An asparagine in a loop just past one of the target's strands is the most distinctive residue of this site, because the starting antibody's CDR-H3 wraps it in backbone hydrogen bonds. The target is a PqqD family protein from an Anaerolineales bacterium, possibly a single domain of it.

Target: MTSQLIPAPPAGVISRRLDNETILVSPDAGKIRVLNEVGSHIWQLINGQNNVAAIEAALTAHYNVAPEQVRQDVRAFLDDLTRRGLLEWQTVNTA

Starting Fv: VH: EVQLVESGGGLVQPGGSLRLSCAASGFTIRHLTIHWVRQAPGKGLEWVAKILPDSSKTYYADSVKGRFTISADTSKNTAYLQMNSLRAEDTAVYYCSRLRLGYVVYTMAYWGQGTLVTVSS VL: DIQMTQSPSSLSASVGDRVTITCRASQDIDDDLAWYQQKPGKAPKLLIYSAELLYSGVPSRFSGSRSGTDFTLTISSLQPEDFATYYCQQEFDRIRSTFGQGTKVEIK

This is the structural model for those sequences.
Amino acid sequence: MTSQLIPAPPAGVISRRLDNETILVSPDAGKIRVLNEVGSHIWQLINGQNNVAAIEAALTAHYNVAPEQVRQDVRAFLDDLTRRGLLEWQTVNTA
Amino acid sequence: EVQLVESGGGLVQPGGSLRLSCAASGFTIRHLTIHWVRQAPGKGLEWVAKILPDSSKTYYADSVKGRFTISADTSKNTAYLQMNSLRAEDTAVYYCSRLRLGYVVYTMAYWGQGTLVTVSS
Amino acid sequence: DIQMTQSPSSLSASVGDRVTITCRASQDIDDDLAWYQQKPGKAPKLLIYSAELLYSGVPSRFSGSRSGTDFTLTISSLQPEDFATYYCQQEFDRIRSTFGQGTKVEIK
């Protein structure tokens, strides 16, 4: 995946924040995934308006960690959500 | 670079107390779950406790509940495990660990070197 | 509590052998399982997460698989540095982590 792609919630995926965790529910198979505190933070940034680079920068600043660690972990997480049908991707529009 | 350094282990008599420290560098512990995991000599790994961000919640294995207390001091970027009423079966190397970022579960990607606690009369 | 049963408890193998280690969960845990490698006197290292996904920097000879509640770690061609003890860990329970009892891989 490239840093310019924009992740977004798929239609019909429902989320609910409970304390430091987020529960994602897929309507198709009734699959439920619980995100830890970091996954929840990333999910709040998944609104169809932040590209991958913006998400990585926000986490780097918040957790005070090396950008390399953030890049590896965030992209692995977004790939995992995509594999599970809990994430979709918007292409960058060109005029 | 992420580092976790445990300290405070030693020899203690049954019924005694000990406080372990887990000094963190390369990240801010306030925002991330920290675990303690122990390993008795020649035995496997056993999860002991965890503390969620901002010390919002703490959880303990049944074997230590009521005797151990996990805490964190944000100003020192350090987590602690206060161990009271120690028993011989608490003898172990104690590791602290941190989850990987951006994950669904609490996978322990970063570990310290461990500190040995020996409970013996 | 979710219990994780590893088998075998130990095995002997030669460099170049294909090695498989099994971990069985006492209930459905989806793919929320991790594999760790531990060498004597060292902290565990993460190898596999989400049952099948290779952690960064881990050699491709390591792989994970799932069939229901049975999980397998495979080393396709054992290397000298792979002699260690391997642990599975369930990650399904949001509160408690449970490790398998470990599998020691020894040189033949």

All structures and outcomes here come from computational prediction, and none has been checked by experiment. Numbering is sequential along each chain. Antibody residues are marked VH or VL, and unmarked residues belong to the target. The asparagine is N36, and the parent is always the best design so far.

The first mutant combines VH P53K, at a CDR-H2 proline resting against E37, with VH R100W, at a CDR-H3 arginine salt-bridged to D73. Computed binding goes down. The lysine reaches N20 and E37, and the tryptophan lies against D73 and A76, hydrogen bonding to the aspartate. CDR-H1 loses contacts with H62 and Y63, which may be the cost, though neither substitution can be singled out.

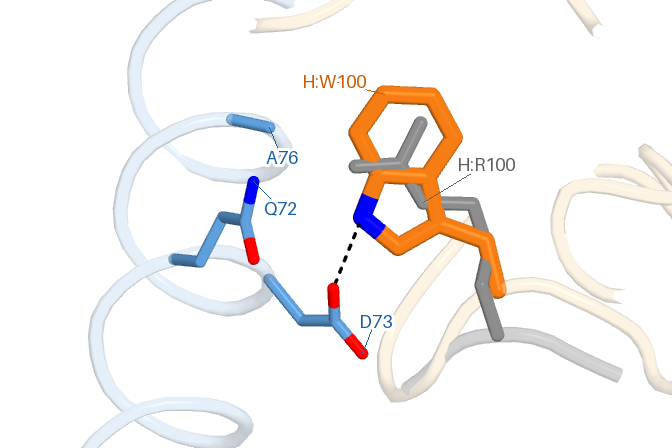
VH R100W beside Q72, D73 and A76, with the old side chain gray, the new one orange and target residues blue. The close-ups each come from a single predicted structure, whose polar contacts are dashed; the text goes by what most predictions agree on, which may be fewer bonds.

VH P53V replaces the same proline, together with VH Y103S at a CDR-H3 tyrosine whose backbone bonds to N36. The pair is predicted to be deleterious. The serine keeps a backbone bond to N36, but the valine finds no stable partner and VH S56 lets go of N20. A looser CDR-H2 is one possible cause.

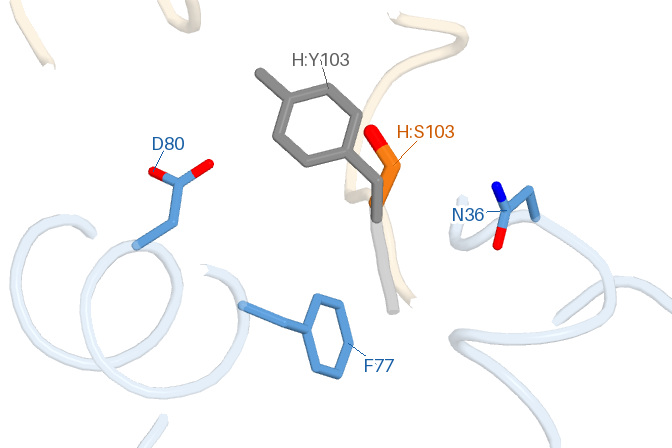
VH Y103S with N36, F77 and D80.

In CDR-H1, VH H31Y changes a histidine that hydrogen bonds to H62 and leans on H62 and Y63. Computed binding goes up, and this becomes the parent. The tyrosine gives up the hydrogen bond but keeps both neighbors, so a broader ring probably suits this aromatic patch. Farther off, VH Y103 gains a hydrogen bond to D80.

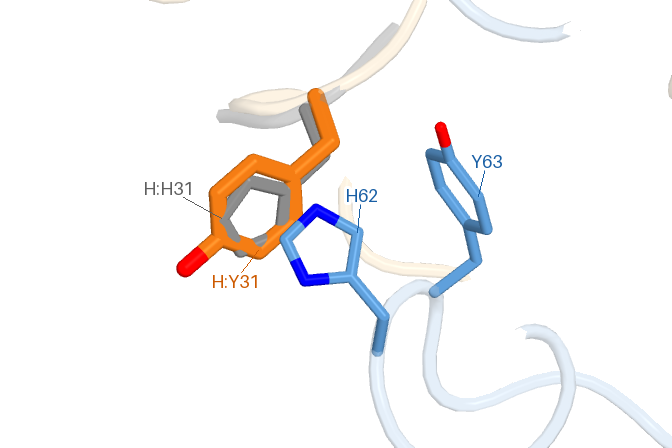
VH H31Y with H62 and Y63.

VH Y103S is now paired with VH V104L. In the parent, the tyrosine bonds to N36 and D80 and lies against F77, while the valine touches L35. The pair is predicted to stabilize the complex and is carried forward. The serine hydrogen bonds to N36, and the leucine spreads across L35, F77, D80, L81 and R84, its backbone bonded to N36. VL S50 picks up D80 and R83, while VH R100 loses its salt bridge to D73. The smaller residue may make room for the larger, but their contributions cannot be separated.

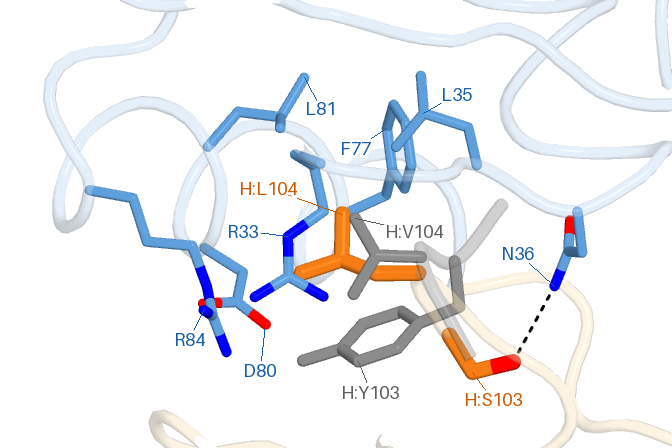
VH V104L and VH Y103S among R33, L35, N36, F77, D80, L81 and R84.

VH S103L replaces that serine, which holds N36 through both side chain and backbone. It is predicted to diminish binding sharply. Only the backbone bond survives, and VH L104 slips off D80. A branched hydrophobic group seems a poor fit beside the polar N36.

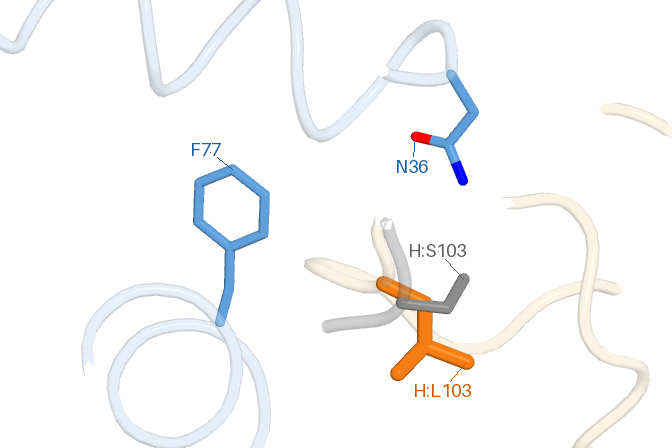
VH S103L with N36 and F77.

VH L104I rebranches the leucine lying across L35, F77, D80, L81 and R84. The change is predicted to be neutral, so the leucine stays. Isoleucine loses L35 but keeps the rest, including the backbone bond to N36, which suggests some tolerance of shape here.

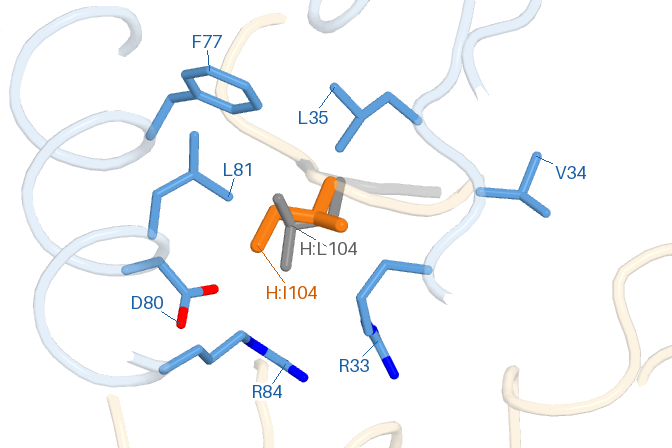
VH L104I among R33, V34, L35, F77, D80, L81 and R84.

In CDR-L2, VL S50K changes a serine that hydrogen bonds to D80, R83 and R84. Computed binding goes down steeply. The lysine forms a salt bridge with D80 but brings its charge close to R33 and R84, and that repulsion probably outweighs the new pairing.

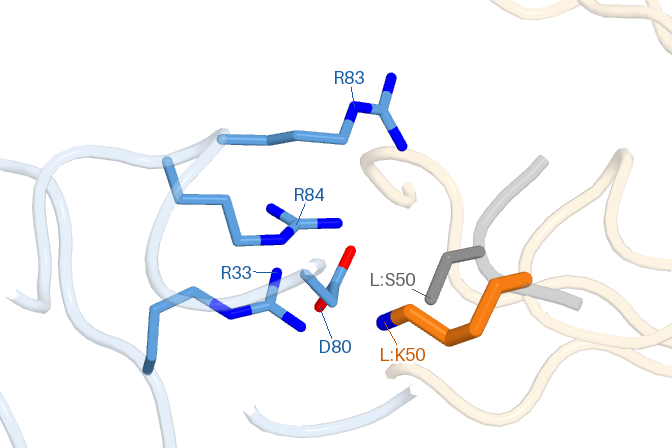
VL S50K with R33, D80, R83 and R84.

VL D31I removes a CDR-L1 aspartate salt-bridged to R83. This is predicted to destabilize the complex. The isoleucine rests against R84, and VL D30 loses its own bridge to that arginine. Nonpolar contact appears a poor exchange for charge pairing on this basic surface.

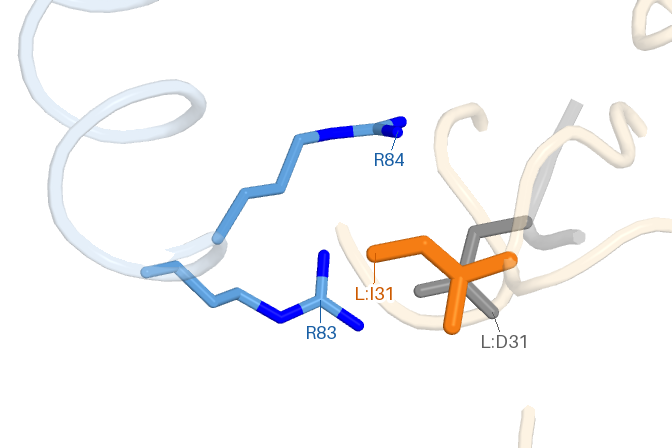
VL D31I with R83 and R84.

VH G26D sits at the rim, where the CDR-H1 glycine only grazes N64 and V65. The substitution is predicted to be deleterious. Aspartate is just as peripheral, so the contacts offer no explanation, though the loop may need glycine's backbone freedom.

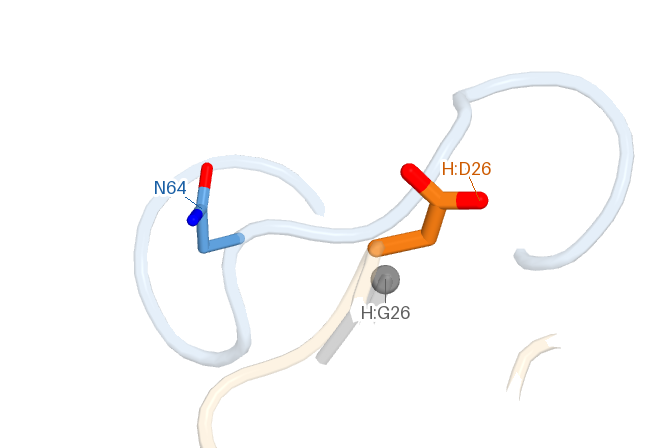
VH G26D near N64.

VH L104E puts an acid in place of the leucine covering the patch around F77. Computed binding goes down. The glutamate still touches L35 and F77 and forms a salt bridge with R33, but it sits close to D80, which loses its bond to VL S50. Repulsion between the acids is the likely penalty.

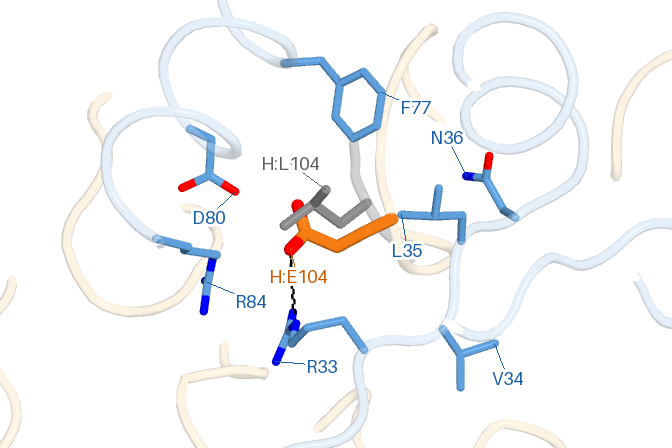
VH L104E among R33, V34, L35, N36, F77, D80 and R84.

VH S103D exchanges the serine bonded to N36 for aspartate. Computed binding is essentially unchanged, and the serine is kept. Aspartate retains only the backbone bond, as leucine did, so the serine's side-chain bond looks dispensable. Being small and polar may be what matters.

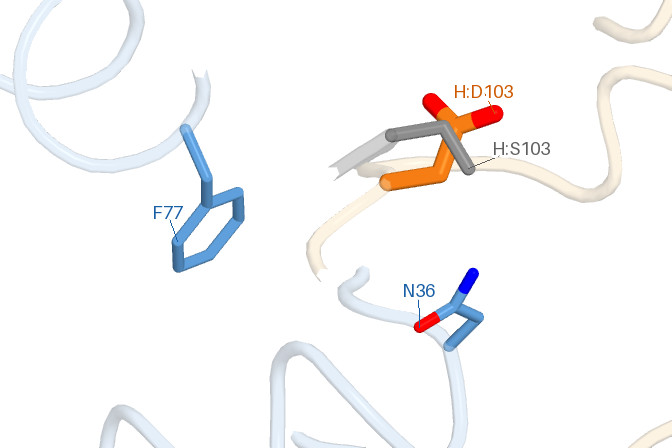
VH S103D with N36 and F77.

VH T33N alters a CDR-H1 threonine that holds E37 by both side chain and backbone. It is predicted to destabilize the complex severely. Asparagine keeps a side-chain bond to E37, but the backbone bond goes, as does the one between VH L104 and N36. Threonine's compact shape may keep both loops in register.

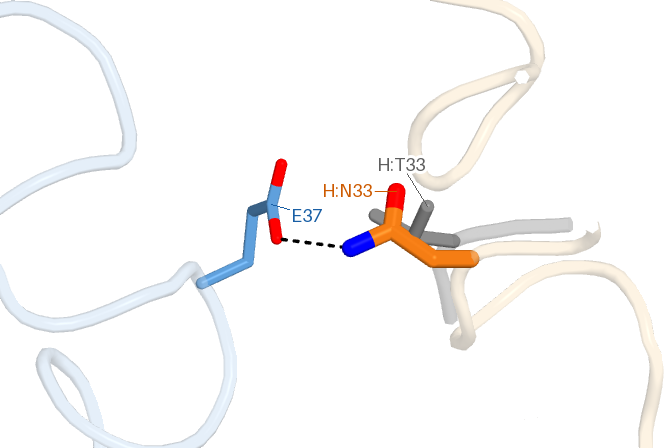
VH T33N with E37.

Another mutant joins VH G102I, at a CDR-H3 glycine that skims D73 and F77, with VL L53I, at a CDR-L2 leucine resting on D80 and R83. Computed binding goes down a long way. VH I102 wedges among V38, I42, D73, V74 and F77, while VH R98 and VH L101 lose Q69, and VL I53 has no lasting contact. Either a displaced CDR-H3 or the lost VL contact could be responsible.

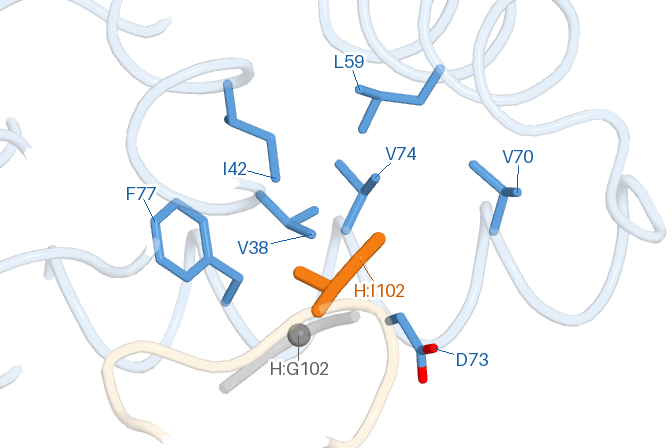
VH G102I among V38, I42, L59, V70, D73, V74 and F77.

VH G102H changes the same glycine, alongside VH P53L at the proline now touching N20 and E37. The combination is predicted to be strongly deleterious. The histidine meets D73, A76 and F77, the leucine disengages, and the contacts with Q69 are again lost. This hints that the glycine's position has little spare room, although neither change there is tested alone.

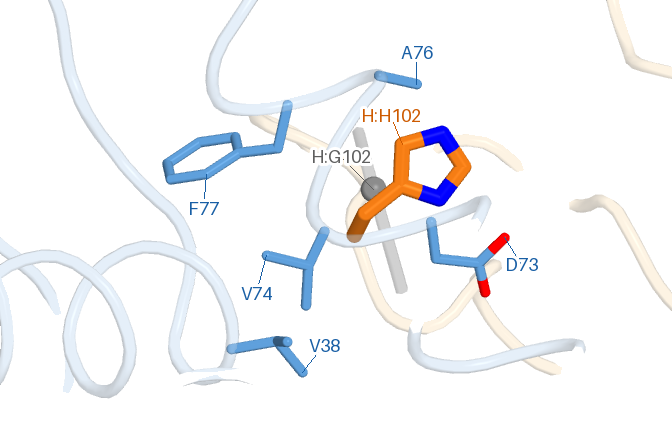
VH G102H with V38, D73, V74, A76 and F77.

VH L32F enlarges a CDR-H1 leucine that sits against Y63. It is predicted to diminish binding. The ring keeps Y63 and adds V38, but VH R98 loses Q69, and VH L101 loses both Q69 and its backbone bond to D73. The extra bulk probably nudges CDR-H3 aside.

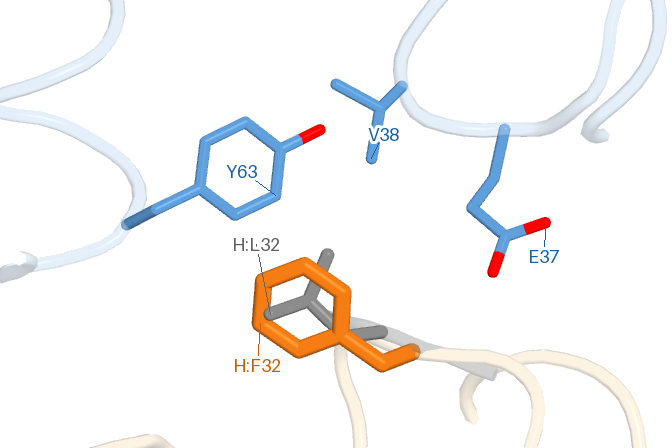
VH L32F with E37, V38 and Y63.

VH L104Q places an amide where the leucine spans L35, F77 and their neighbors. The predicted effect is neutral, and the parent stands. Glutamine keeps L35, F77 and the backbone bond to N36, and hydrogen bonds to R33 and D80. Since it is nearly the shape of glutamate, the earlier penalty most likely comes from charge.

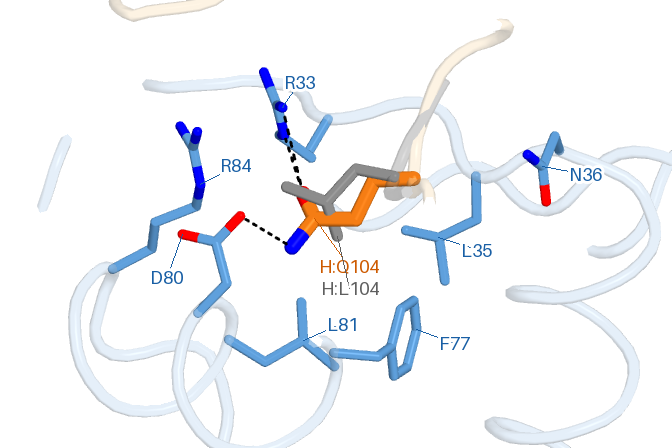
VH L104Q among R33, L35, N36, F77, D80, L81 and R84.

VH R100F replaces an arginine that by now only brushes N36, D73 and A76. The substitution is predicted to boost binding and is kept. The ring settles against D73, and VH L104 gains R33. With the salt bridge already gone, a rigid ring may serve better than a flexible, unpaired charge. The earlier tryptophan came with another substitution and a different parent, so it does not rule out aromatics here.

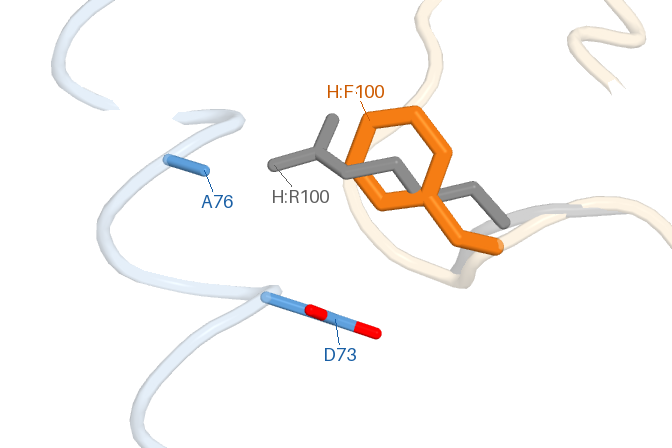
VH R100F with D73 and A76.

VH K57R changes a CDR-H2 lysine hovering near D19, and VH Y106F a CDR-H3 tyrosine that bonds to E21 and lies against N36. Together they are predicted to be neutral, and neither is retained. The arginine forms a salt bridge with D19, while the phenylalanine keeps N36 but loses E21. The effects may cancel, or both may be small.

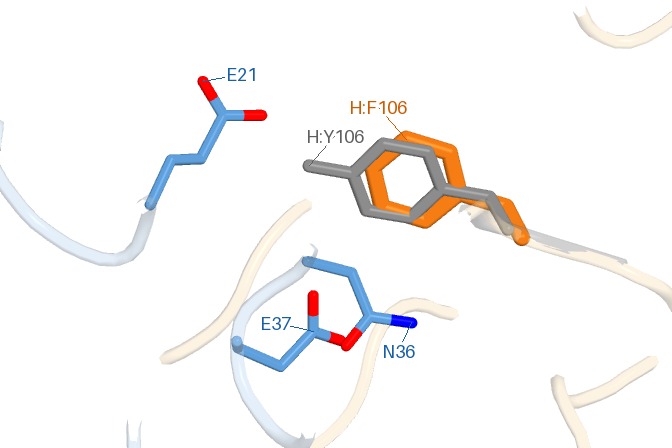
VH Y106F with E21, N36 and E37.

The best design carries VH H31Y, VH R100F, VH Y103S and VH V104L. Its computed binding is far better than that of the starting Fv, and its interface is predicted with confidence.

Final Fv: VH: EVQLVESGGGLVQPGGSLRLSCAASGFTIRYLTIHWVRQAPGKGLEWVAKILPDSSKTYYADSVKGRFTISADTSKNTAYLQMNSLRAEDTAVYYCSRLFLGSLVYTMAYWGQGTLVTVSS VL: DIQMTQSPSSLSASVGDRVTITCRASQDIDDDLAWYQQKPGKAPKLLIYSAELLYSGVPSRFSGSRSGTDFTLTISSLQPEDFATYYCQQEFDRIRSTFGQGTKVEIK

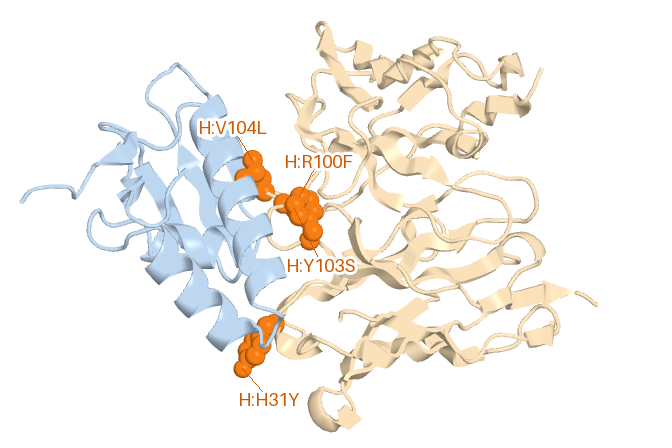
The whole final complex, with the target pale blue, the antibody pale orange and side chains that differ from the start as orange spheres.

The predictions favor a binder that holds N36 through the CDR-H3 backbone and E37 through the threonine at VH 33. Along that loop they favor a small polar residue at VH 103 and an uncharged one at VH 104, where leucine, isoleucine and glutamine all reach F77. They also favor tyrosine at VH 31 against H62 and Y63, and phenylalanine at VH 100 against D73. The basic surface of R33, R83 and R84 is best met by the CDR-L1 aspartates, with serine at VL 50.

They disfavor lysine at VL 50, an acid at VH 104 beside D80, leucine at VH 103, aspartate at VH 26, and extra bulk at VH 32, which appears to pull CDR-H3 off Q69. The proline at VH 53 and the glycine at VH 102 also seem best left alone, though that evidence comes only from double mutants.